Scientist: How does a binder hold a surface where an exposed tryptophan and a few aliphatic side chains lie among many charges? That is the problem at this site on 3-dehydroquinate dehydratase from Thermococcus onnurineus.

The target sequence is: MIVGVVLAKNAQKAVEKIKSGEADLYEVRLDHFSSFDGLEELEPFAPNLIFTFRSYEEGGRREASDEERLRVYKRVLELYPAYVDVGLNSGIAERVVKEAREKRVGVVLSYHNFEETPDFWELLGVVKAMEALEPDVMKIVTMARSLGDNLRIARLYEGRENVVAFCMGSLGRLSRLISALLAPFTYASLDEEAAPGQLTVEELRRAIEVVGDGR

The starting nanobody is: EVQLVESGGGLVQPGGSLRLSCAASGFTVNLAAMGWFRQAPGQEREFVALIAPGTDSTDYEDSAKGRFTISRDNAKNTVYLQMNSLKPEDTGVYFCAAMELVIDKSHFDFYWGQGTQVTVSS

This is the structural model for those sequences.
Amino acid sequence: MIVGVVLAKNAQKAVEKIKSGEADLYEVRLDHFSSFDGLEELEPFAPNLIFTFRSYEEGGRREASDEERLRVYKRVLELYPAYVDVGLNSGIAERVVKEAREKRVGVVLSYHNFEETPDFWELLGVVKAMEALEPDVMKIVTMARSLGDNLRIARLYEGRENVVAFCMGSLGRLSRLISALLAPFTYASLDEEAAPGQLTVEELRRAIEVVGDGR
Amino acid sequence: EVQLVESGGGLVQPGGSLRLSCAASGFTVNLAAMGWFRQAPGQEREFVALIAPGTDSTDYEDSAKGRFTISRDNAKNTVYLQMNSLKPEDTGVYFCAAMELVIDKSHFDFYWGQGTQVTVSS
């Protein structure tokens, strides 16, 4: 499954992108919203949505207090989305996980390293820290500094079916393709280039047809 | 101040057993990912075992699987490595490590013990 990343300024614009999109799931980046008015307009799509309020420290678009972020998470949880995504390092992680679990909403617990791809034992330590919160999906994203980093991060899939792990950057594209084959879902740009090395939904789907179909 | 103090190393014959201890102060072992590493002379430090914060979820390097067990005693703030069926290849200095989550940062703080010598001699 492919998650189309929705970068929109409000719920109405997000709905437009979702209606025209060809992804299997959609991640709504709430940190890109300039207003949270009309979040309920997303309710008809909620079973296919991942809501993410990415903190500024984790590469989010804007600064927001823990209290503000938690308040928005509580609002979107009332829509019963497929998942919410919260950072492992976030001060609200435990509270978001608890709230989501009480409503039987899936949890993606995420970690981003914008500097490098750490040694495998360090990546394994991140996984172990995530498992303490019992998430439904563990998302681990690092920066590729060499082609070898794609192989290092891909080791996380050994013995794990609930991991999404890949590298950012142009050197990390191989790991994004690996995630499309081995992860429960992976991420692609919906209708514009986003981060370096990111593929569009269409590009990723075509690459999967060539490589991952096994035919 | 964070301190990790290893003990329990020594000389043992192949096939023998040792139990290493890592006593921690300055943080709670249940709140960090705790690990054991080893270093043979002239070699890089190698991962051996890791235990998750808050749970009994563990991981091992391949040669340790089935022979070594990492565990935690929260009351004593101590992590253990039970080593069974020891081989000469297990010889080295064993280090305790902690990976402590830093809230609202995209990183962990790392702490290392001083190491304890394990020698497996045929």
């Amino acid at each position: 499954m492919i998650v189309g990343v929705v970068l929109a300024k409000n719920a109405q614009k997000a709905v437009e992108k979702i209606k025209s999109g060809e992804a299997d799931l959609y991640e709504v980046r709430l940190d890109h919203f300039s207003s949270f008015d009309g979040l309920e307009e997303l309710e008809p799509f909620a079973p296919n949505l991942i809501f993410t309020f990415r903190s500024y420290e984790e590469g989010g678009r804007r600064e927001a207090s823990d209290e503000e972020r938690l308040r928005v998470y509580k609002r979107v949880l009332e829509l019963y989305p497929a998942y919410v995504d919260v950072g492992l390092n976030s001060g609200i992680a435990e509270r978001v996980v608890k709230e989501a679990r009480e409503k039987r909403v899936g949890v993606v617990l995420s970690y981003h390293n914008f500097e490098e791809t750490p040694d495998f034992w360090e990546l394994l330590g991140v996984v172990k820290a995530m498992e303490a919160l019992e998430p439904d999906v563990m998302k681990i994203v690092t920066m590729a500094r060499s082609l070898g980093d794609n192989l290092r991060i891909a080791r996380l899939y050994e013995g794990r079916e609930n991991v999404v792990a890949f590298c950012m950057g142009s050197l990390g594209r191989l790991s994004r393709l690996i995630s499309a084959l081995l992860a429960p879902f992976t991420y692609a740009s919906l209708d514009e280039e986003a981060a370096p090395g990111q593929l569009t939904v269409e590009e990723l789907r075509r690459a999967i047809e060539v490589v991952g179909d096994g035919r | 101040e964070v301190q990790l103090v290893e003990s329990g190393g020594g000389l043992v014959q192949p096939g023998g057993s040792l139990r290493l201890s890592c006593a921690a102060s300055g943080f709670t072992v249940n709140l960090a990912a705790m690990g054991w590493f080893r270093q043979a002379p002239g070699q890089e430090r190698e991962f051996v075992a890791l235990i998750a914060p808050g749970t009994d979820s563990t991981d091992y390097e391949d040669s340790a699987k089935g022979r070594f067990t990492i565990s935690r005693d929260n009351a004593k703030n101590t992590v253990y490595l039970q080593m069974n069926s020891l081989k000469p290849e297990d010889t080295g200095v064993y280090f305790c490590a902690a990976m402590e989550l830093v809230i609202d940062k995209s990183h962990f703080d790392f702490y290392w013990g001083q190491g304890t010598q394990v020698t497996v001699s045929s």

Colleague: It has to cover the nonpolar patches while satisfying their polar neighbours. All structures and outcomes here are computed predictions, untested by experiment. Numbering runs sequentially along each chain, without an antibody scheme.

Initially, binder Phe37, Phe47, Phe110 and Trp112 gather around target Trp121. In CDR2, Asp59 forms salt bridges with target Lys128 and Arg160, while CDR3 makes backbone hydrogen bonds to target Asn89.

Scientist: The first trial is K105R/F110S, in CDR3. Does predicted binding go down?

Colleague: Yes, it goes down. Binder Lys105 has a backbone hydrogen bond to target Asn89, and binder Phe110 rests against target Trp121 and Glu122. The variant has no reliable pose. Losing the aromatic ring may be costly, but the substitutions cannot be separated.

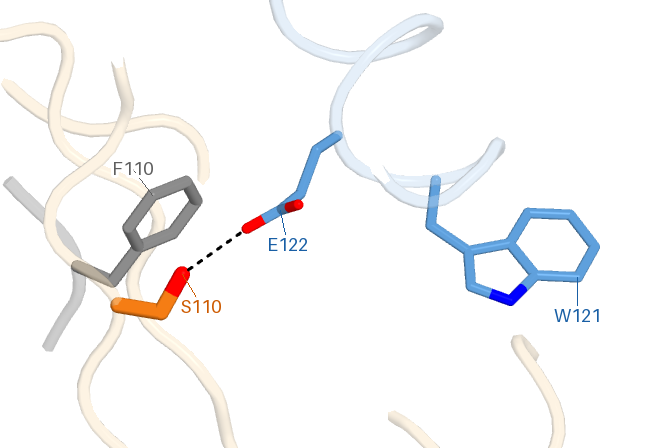
F110S beside target Trp121 and Glu122, with the old side chain gray, the new one orange and target residues blue. Dashes in these pictures mark polar contacts in a single prediction; the text counts only contacts that most of the models share.

Scientist: Is the S57E/K105N version a better binder than the incumbent, our best design so far?

Colleague: No, it is predicted to be far poorer. Ser57 in CDR2 hydrogen-bonds to target Lys128 and Glu131, so glutamate there might repel Glu131. Binder Lys105 changes too, and the new contacts are too uncertain to confirm a cause.

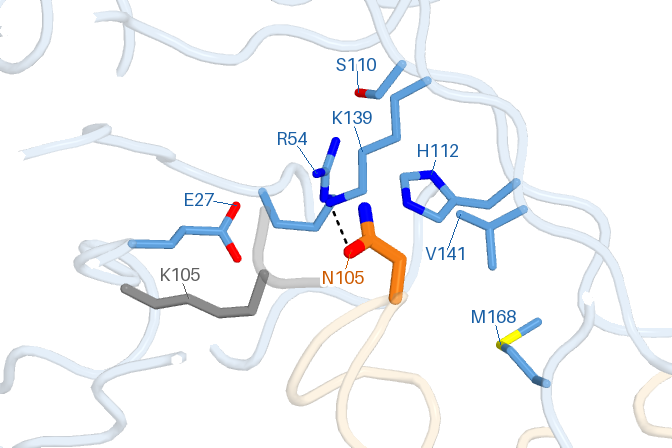
K105N, with the old binder laid onto the new pose, and target residues including Arg54, His112 and Lys139.

Scientist: With T55L/T58D in CDR2, is binding tightened or loosened?

Colleague: Greatly loosened, by the look of the prediction. Binder Thr55 sits against target Ala132, and binder Thr58 grazes target Lys128. The variant cannot be placed confidently, and these modest contacts don't explain so large a loss.

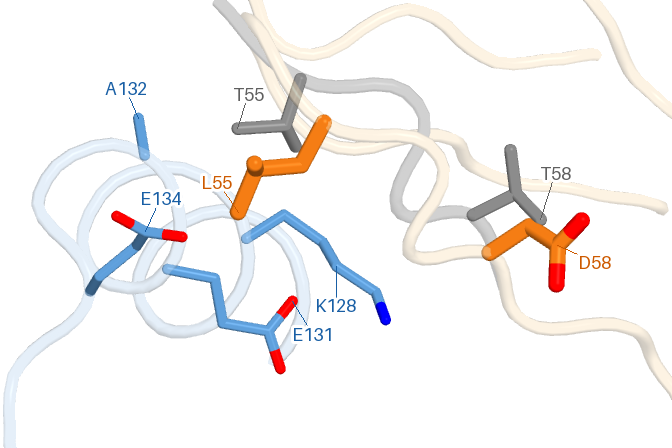
T55L/T58D with target Lys128, Glu131, Ala132 and Glu134.

Scientist: After A33S/S57Y, does binding fall?

Colleague: Yes, predicted binding falls. Ala33 in CDR1 just brushes target Gly125. Tyrosine may be too long to reproduce binder Ser57's hydrogen bonds, though no dependable pose shows this.

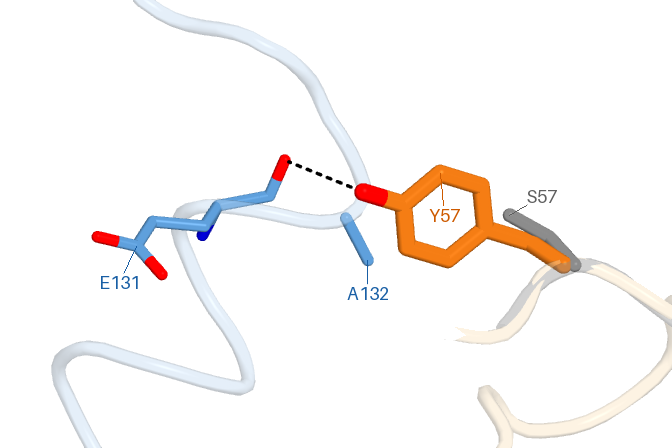
S57Y with target Glu131 and Ala132, the old binder overlaid on the new pose.

Scientist: Does A33Y/V102L make a better binder than the incumbent?

Colleague: No, a much poorer one in the model, with no settled placement. Binder Val102's hydrogen bond to target Asn89 uses backbone, which leucine could also supply. Tyrosine at binder position 33 might crowd the target helix around Gly125, but that is conjecture.

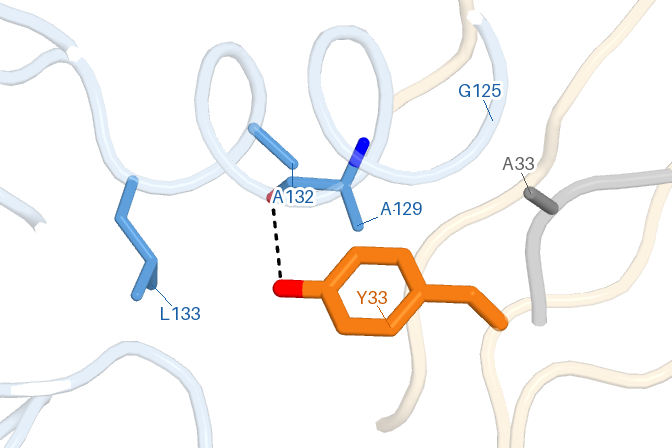
A33Y with target Gly125, Ala129, Ala132 and Leu133.

Scientist: Does S106P/H107Y, in CDR3, tighten or loosen binding?

Colleague: It tightens predicted binding, and this becomes the incumbent. Binder Ser106's hydrogen bond to the backbone of target Glu57 gives way to light proline contacts with target Glu57, Asn89, Tyr111 and His112. Binder Tyr107 keeps histidine's backbone bond to Asn89. The contacts don't explain the gain, though proline may stiffen the loop in a useful shape.

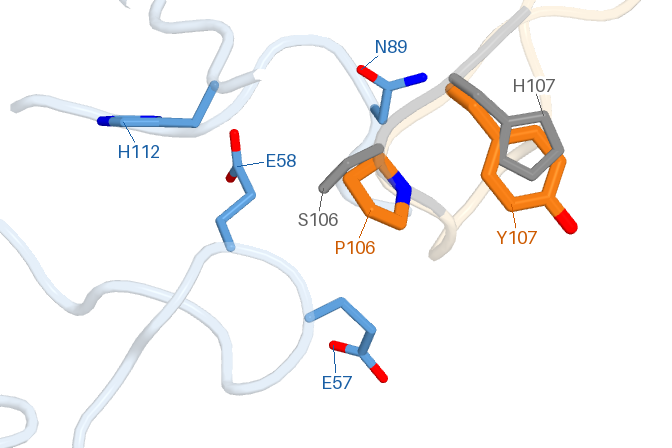
S106P/H107Y with target Glu57, Glu58, Asn89 and His112.

Scientist: Adding A33N/I103Y to that design, does binding go down?

Colleague: Yes, in the prediction. Binder Asn33 hydrogen-bonds to the backbone of target Gly125, which alanine only brushes, and binder Tyr103 lies more firmly against target Gly91 than isoleucine does. However, binder Pro53 leaves target Ala129, and binder Met99 trades target Gly125 and Val126 for Trp121. The local gains may come at the expense of fit along the helix.

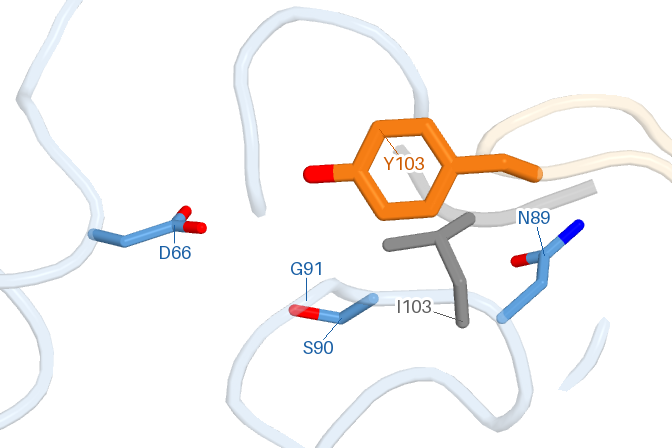
I103Y with target Asp66, Asn89, Ser90 and Gly91.

Scientist: Is the D59Q/P106N version better than the incumbent?

Colleague: No, its computed binding is far poorer, and its pose is uncertain. Neutral glutamine cannot replace binder Asp59's salt bridges to target Lys128 and Arg160, and asparagine lacks proline's backbone restraint. Either could matter.

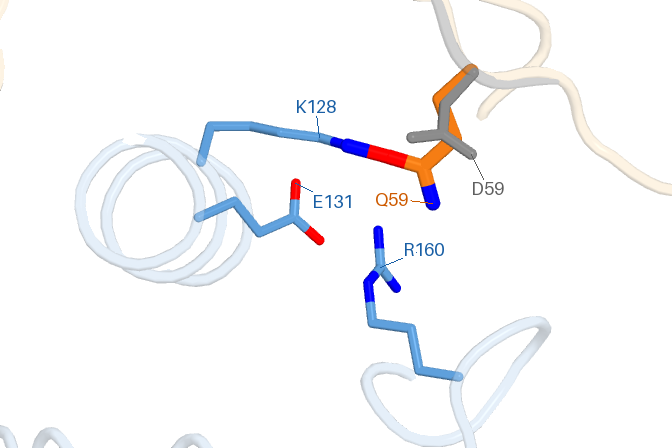
D59Q with target Lys128, Glu131 and Arg160, the old binder overlaid on the new pose.

Scientist: With M99T/F110N in CDR3, is binding tighter or looser?

Colleague: Much looser, the model suggests. Binder Met99 covers target Gly125 and Val126, while binder Phe110 covers target Trp121 and Glu122. Smaller polar side chains probably shield this helix less well, but there is no trustworthy pose to inspect.

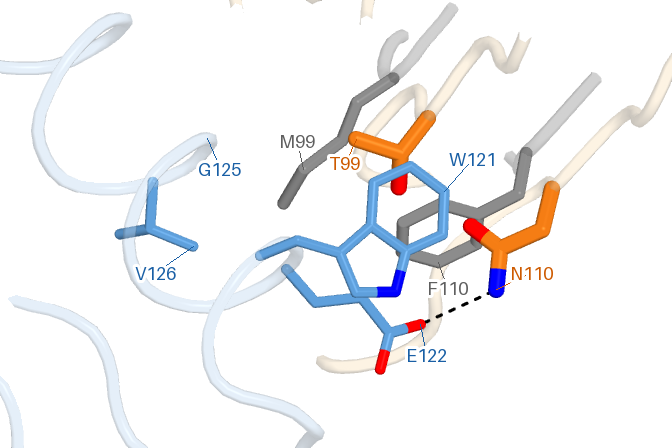
M99T/F110N with target Trp121, Glu122, Gly125 and Val126.

Scientist: After I103R/F110H, does binding drop?

Colleague: Yes, it is expected to drop. Binder Arg103 settles against target Gly91, and binder His110 keeps the ring contact with target Trp121 while hydrogen-bonding to Glu122. Among shifts elsewhere, binder Ser57 loses its bond to target Glu131, and binder Leu101 its packing against target Asn89. Such losses may outweigh the gains.

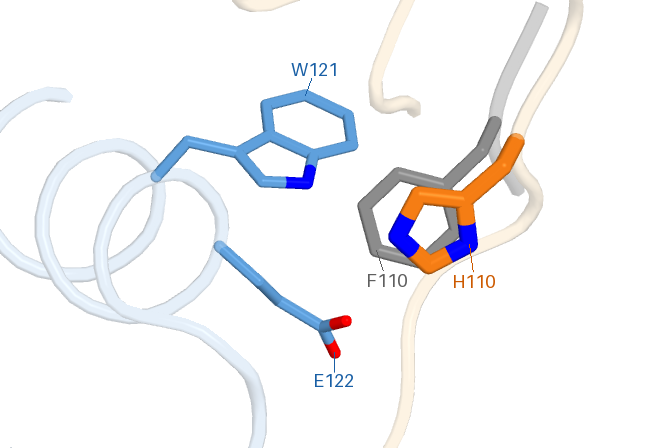
F110H with target Trp121 and Glu122.

Scientist: Is D59A/V102S a better binder than the incumbent?

Colleague: No, far poorer by prediction, with no credible pose. Binder Val102 only grazes target Asn89 in the incumbent, whereas alanine removes binder Asp59's charge. I suspect the salt bridges, although neither trial replacing Asp59 isolates it.

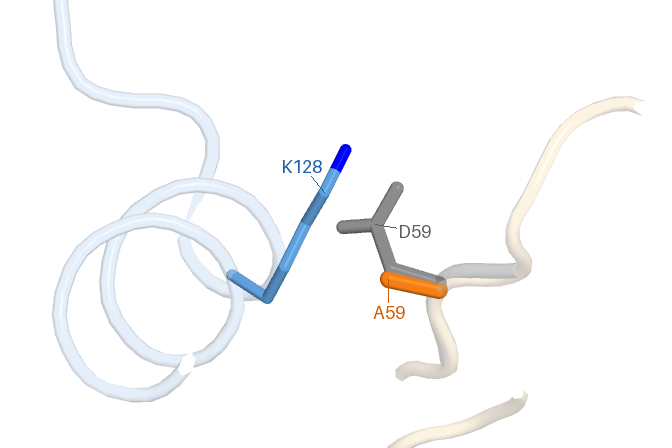
D59A with target Lys128, the old binder overlaid on the new pose.

Scientist: With V102I/D104Y in CDR3, is binding tightened or loosened?

Colleague: Tightened, according to the model, so both carry forward. Binder Ile102 grazes target Asn89 as valine does. Binder Asp104 lies near the like charge of target Asp66. Tyrosine instead hydrogen-bonds to target Asp66 and Arg69, lies against Glu57, Glu58 and Ser90, and preserves the bonds to Asn89 and Gly91. Replacing repulsion with a neutral hydrogen-bond donor plausibly suits this acidic patch.

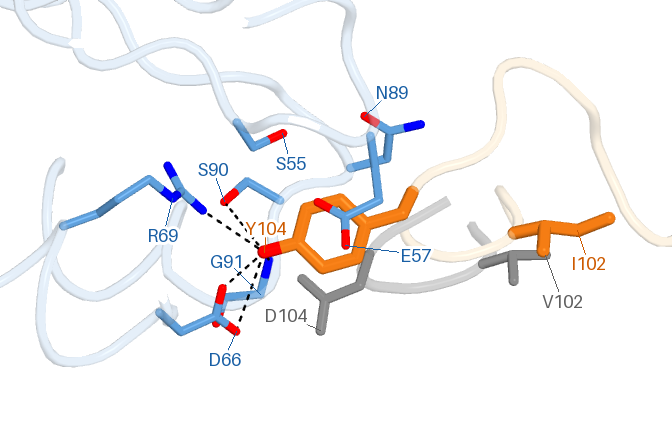
V102I/D104Y with target residues including Glu57, Asp66, Arg69 and Asn89.

Scientist: Does binding go down after P53E/F108W?

Colleague: Yes, predicted binding falls steeply. Binder Pro53 rests on target Ala132, but glutamate finds no steady partner. Binder Trp108 retains phenylalanine's contacts with target Gly125 and Val126 and adds a bond to the backbone of Glu122. Meanwhile CDR2 loses Ala52's packing against target Lys128 and Ser57's bond to target Glu131, and binder Asp62 approaches the like-charged target Glu158. Either substitution could be unseating that loop.

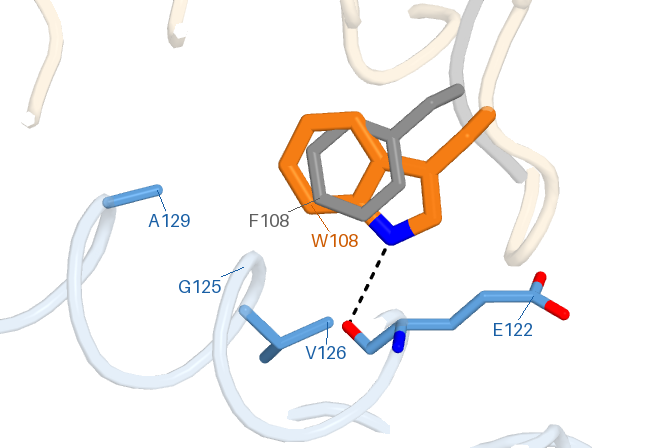
F108W with target Glu122, Gly125, Val126 and Ala129.

Scientist: Is the Y104Q/P106N version better than the incumbent?

Colleague: No, it is modelled as a far poorer binder, without a reliable pose. It gives up binder Tyr104's ring and binder Pro106, which now nestles against target Tyr111 and Asn113. Both packing and loop shape may suffer.

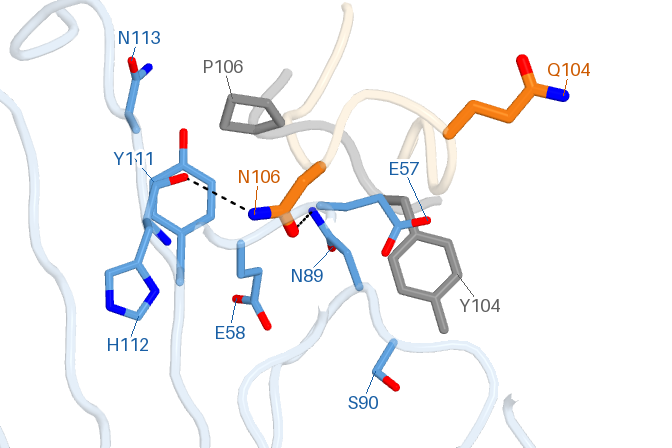
Y104Q/P106N with target residues including Glu57, Asn89, Tyr111 and Asn113.

Scientist: Does A33V/F110H tighten or loosen binding?

Colleague: It greatly tightens predicted binding, giving a new incumbent. Binder Ala33 has no steady contact by now, whereas valine reaches target Lys128 and Ala129. Binder His110 lies against target Trp121 as phenylalanine does, and binder Phe108 gains contact with target Ala129. Valine may fill a small nonpolar gap that serine, asparagine and tyrosine suit less well. Still, histidine could contribute, since its earlier loss involves a different partner and background.

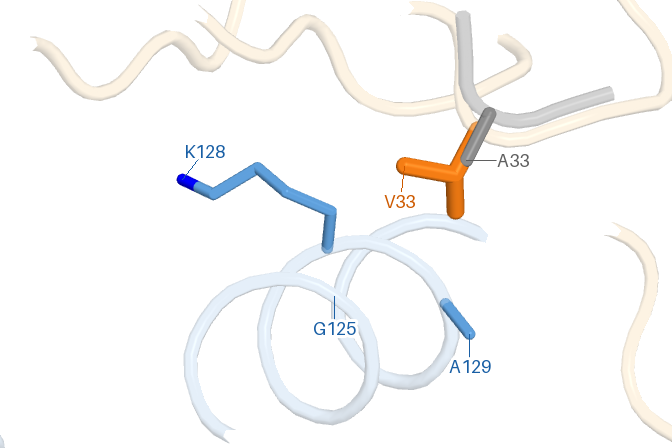
A33V with target Gly125, Lys128 and Ala129.

Scientist: After A52G/M99R, does binding go down?

Colleague: Yes, sharply in the prediction. Binder Ala52's packing against target Lys128 and binder Met99's against target Trp121 both dwindle to glancing contacts. Binder Leu50 also stops packing against Lys128. Removing a methyl group and replacing methionine with a charged residue probably weakens the nonpolar fit, despite some new contacts elsewhere.

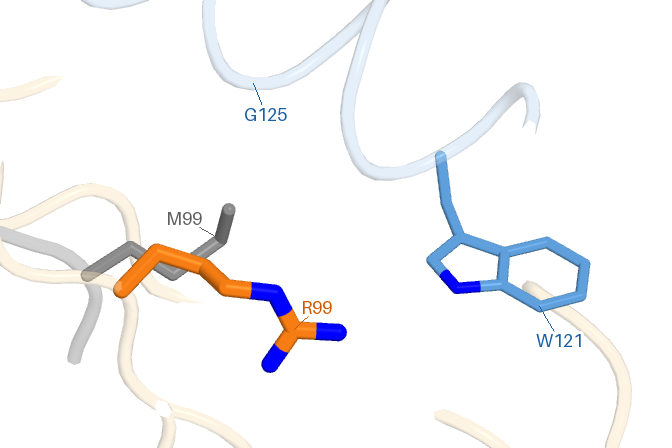
M99R with target Trp121 and Gly125.

Scientist: Which design is best overall?

Colleague: The one carrying A33V/V102I/D104Y/S106P/H107Y/F110H. It is predicted to bind far better than the start, with a confidently modelled interface.

Its sequence is: EVQLVESGGGLVQPGGSLRLSCAASGFTVNLAVMGWFRQAPGQEREFVALIAPGTDSTDYEDSAKGRFTISRDNAKNTVYLQMNSLKPEDTGVYFCAAMELIIYKPYFDHYWGQGTQVTVSS

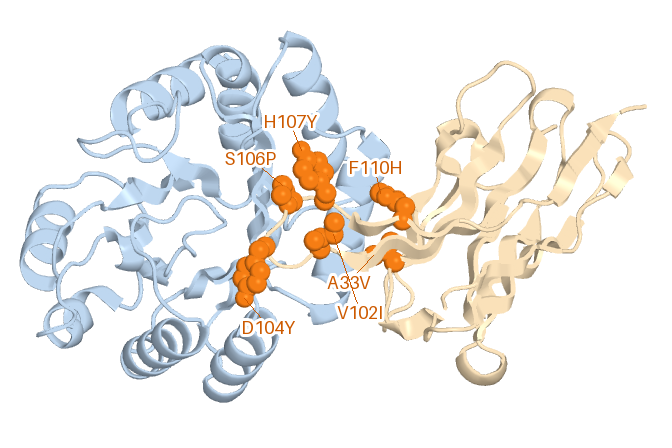
The whole final complex, with the target pale blue, the binder pale orange and side chains that differ from the start as orange spheres.

Scientist: So what does this target want from a binder?

Colleague: The predictions favor close, largely nonpolar cover along its helix. Binder Phe37, Phe47, Met99 and His110 surround target Trp121, binder Phe108 covers target Gly125, Val126 and Ala129, and compact binder Val33, Ala52 and Pro53 fit along target Lys128 to Ala132. Alongside, they favor small, polar binder Ser57 for target Lys128 and Glu131, and acidic binder Asp59 for target Lys128 and Arg160.

At the target's loops, they favor a CDR3 backbone bonded to target Asn89, binder Pro106 against target Tyr111 and Asn113, and neutral aromatic donors facing acids: binder Tyr104 at target Asp66, and binder Tyr107 at target Glu115 and Glu116.

They disfavor removing the binder's charge at 59, enlarging 57, losing the ring at 110, placing polar or very bulky residues at 33, and making 99 polar. Because every trial pairs substitutions, each single-position preference remains an inference.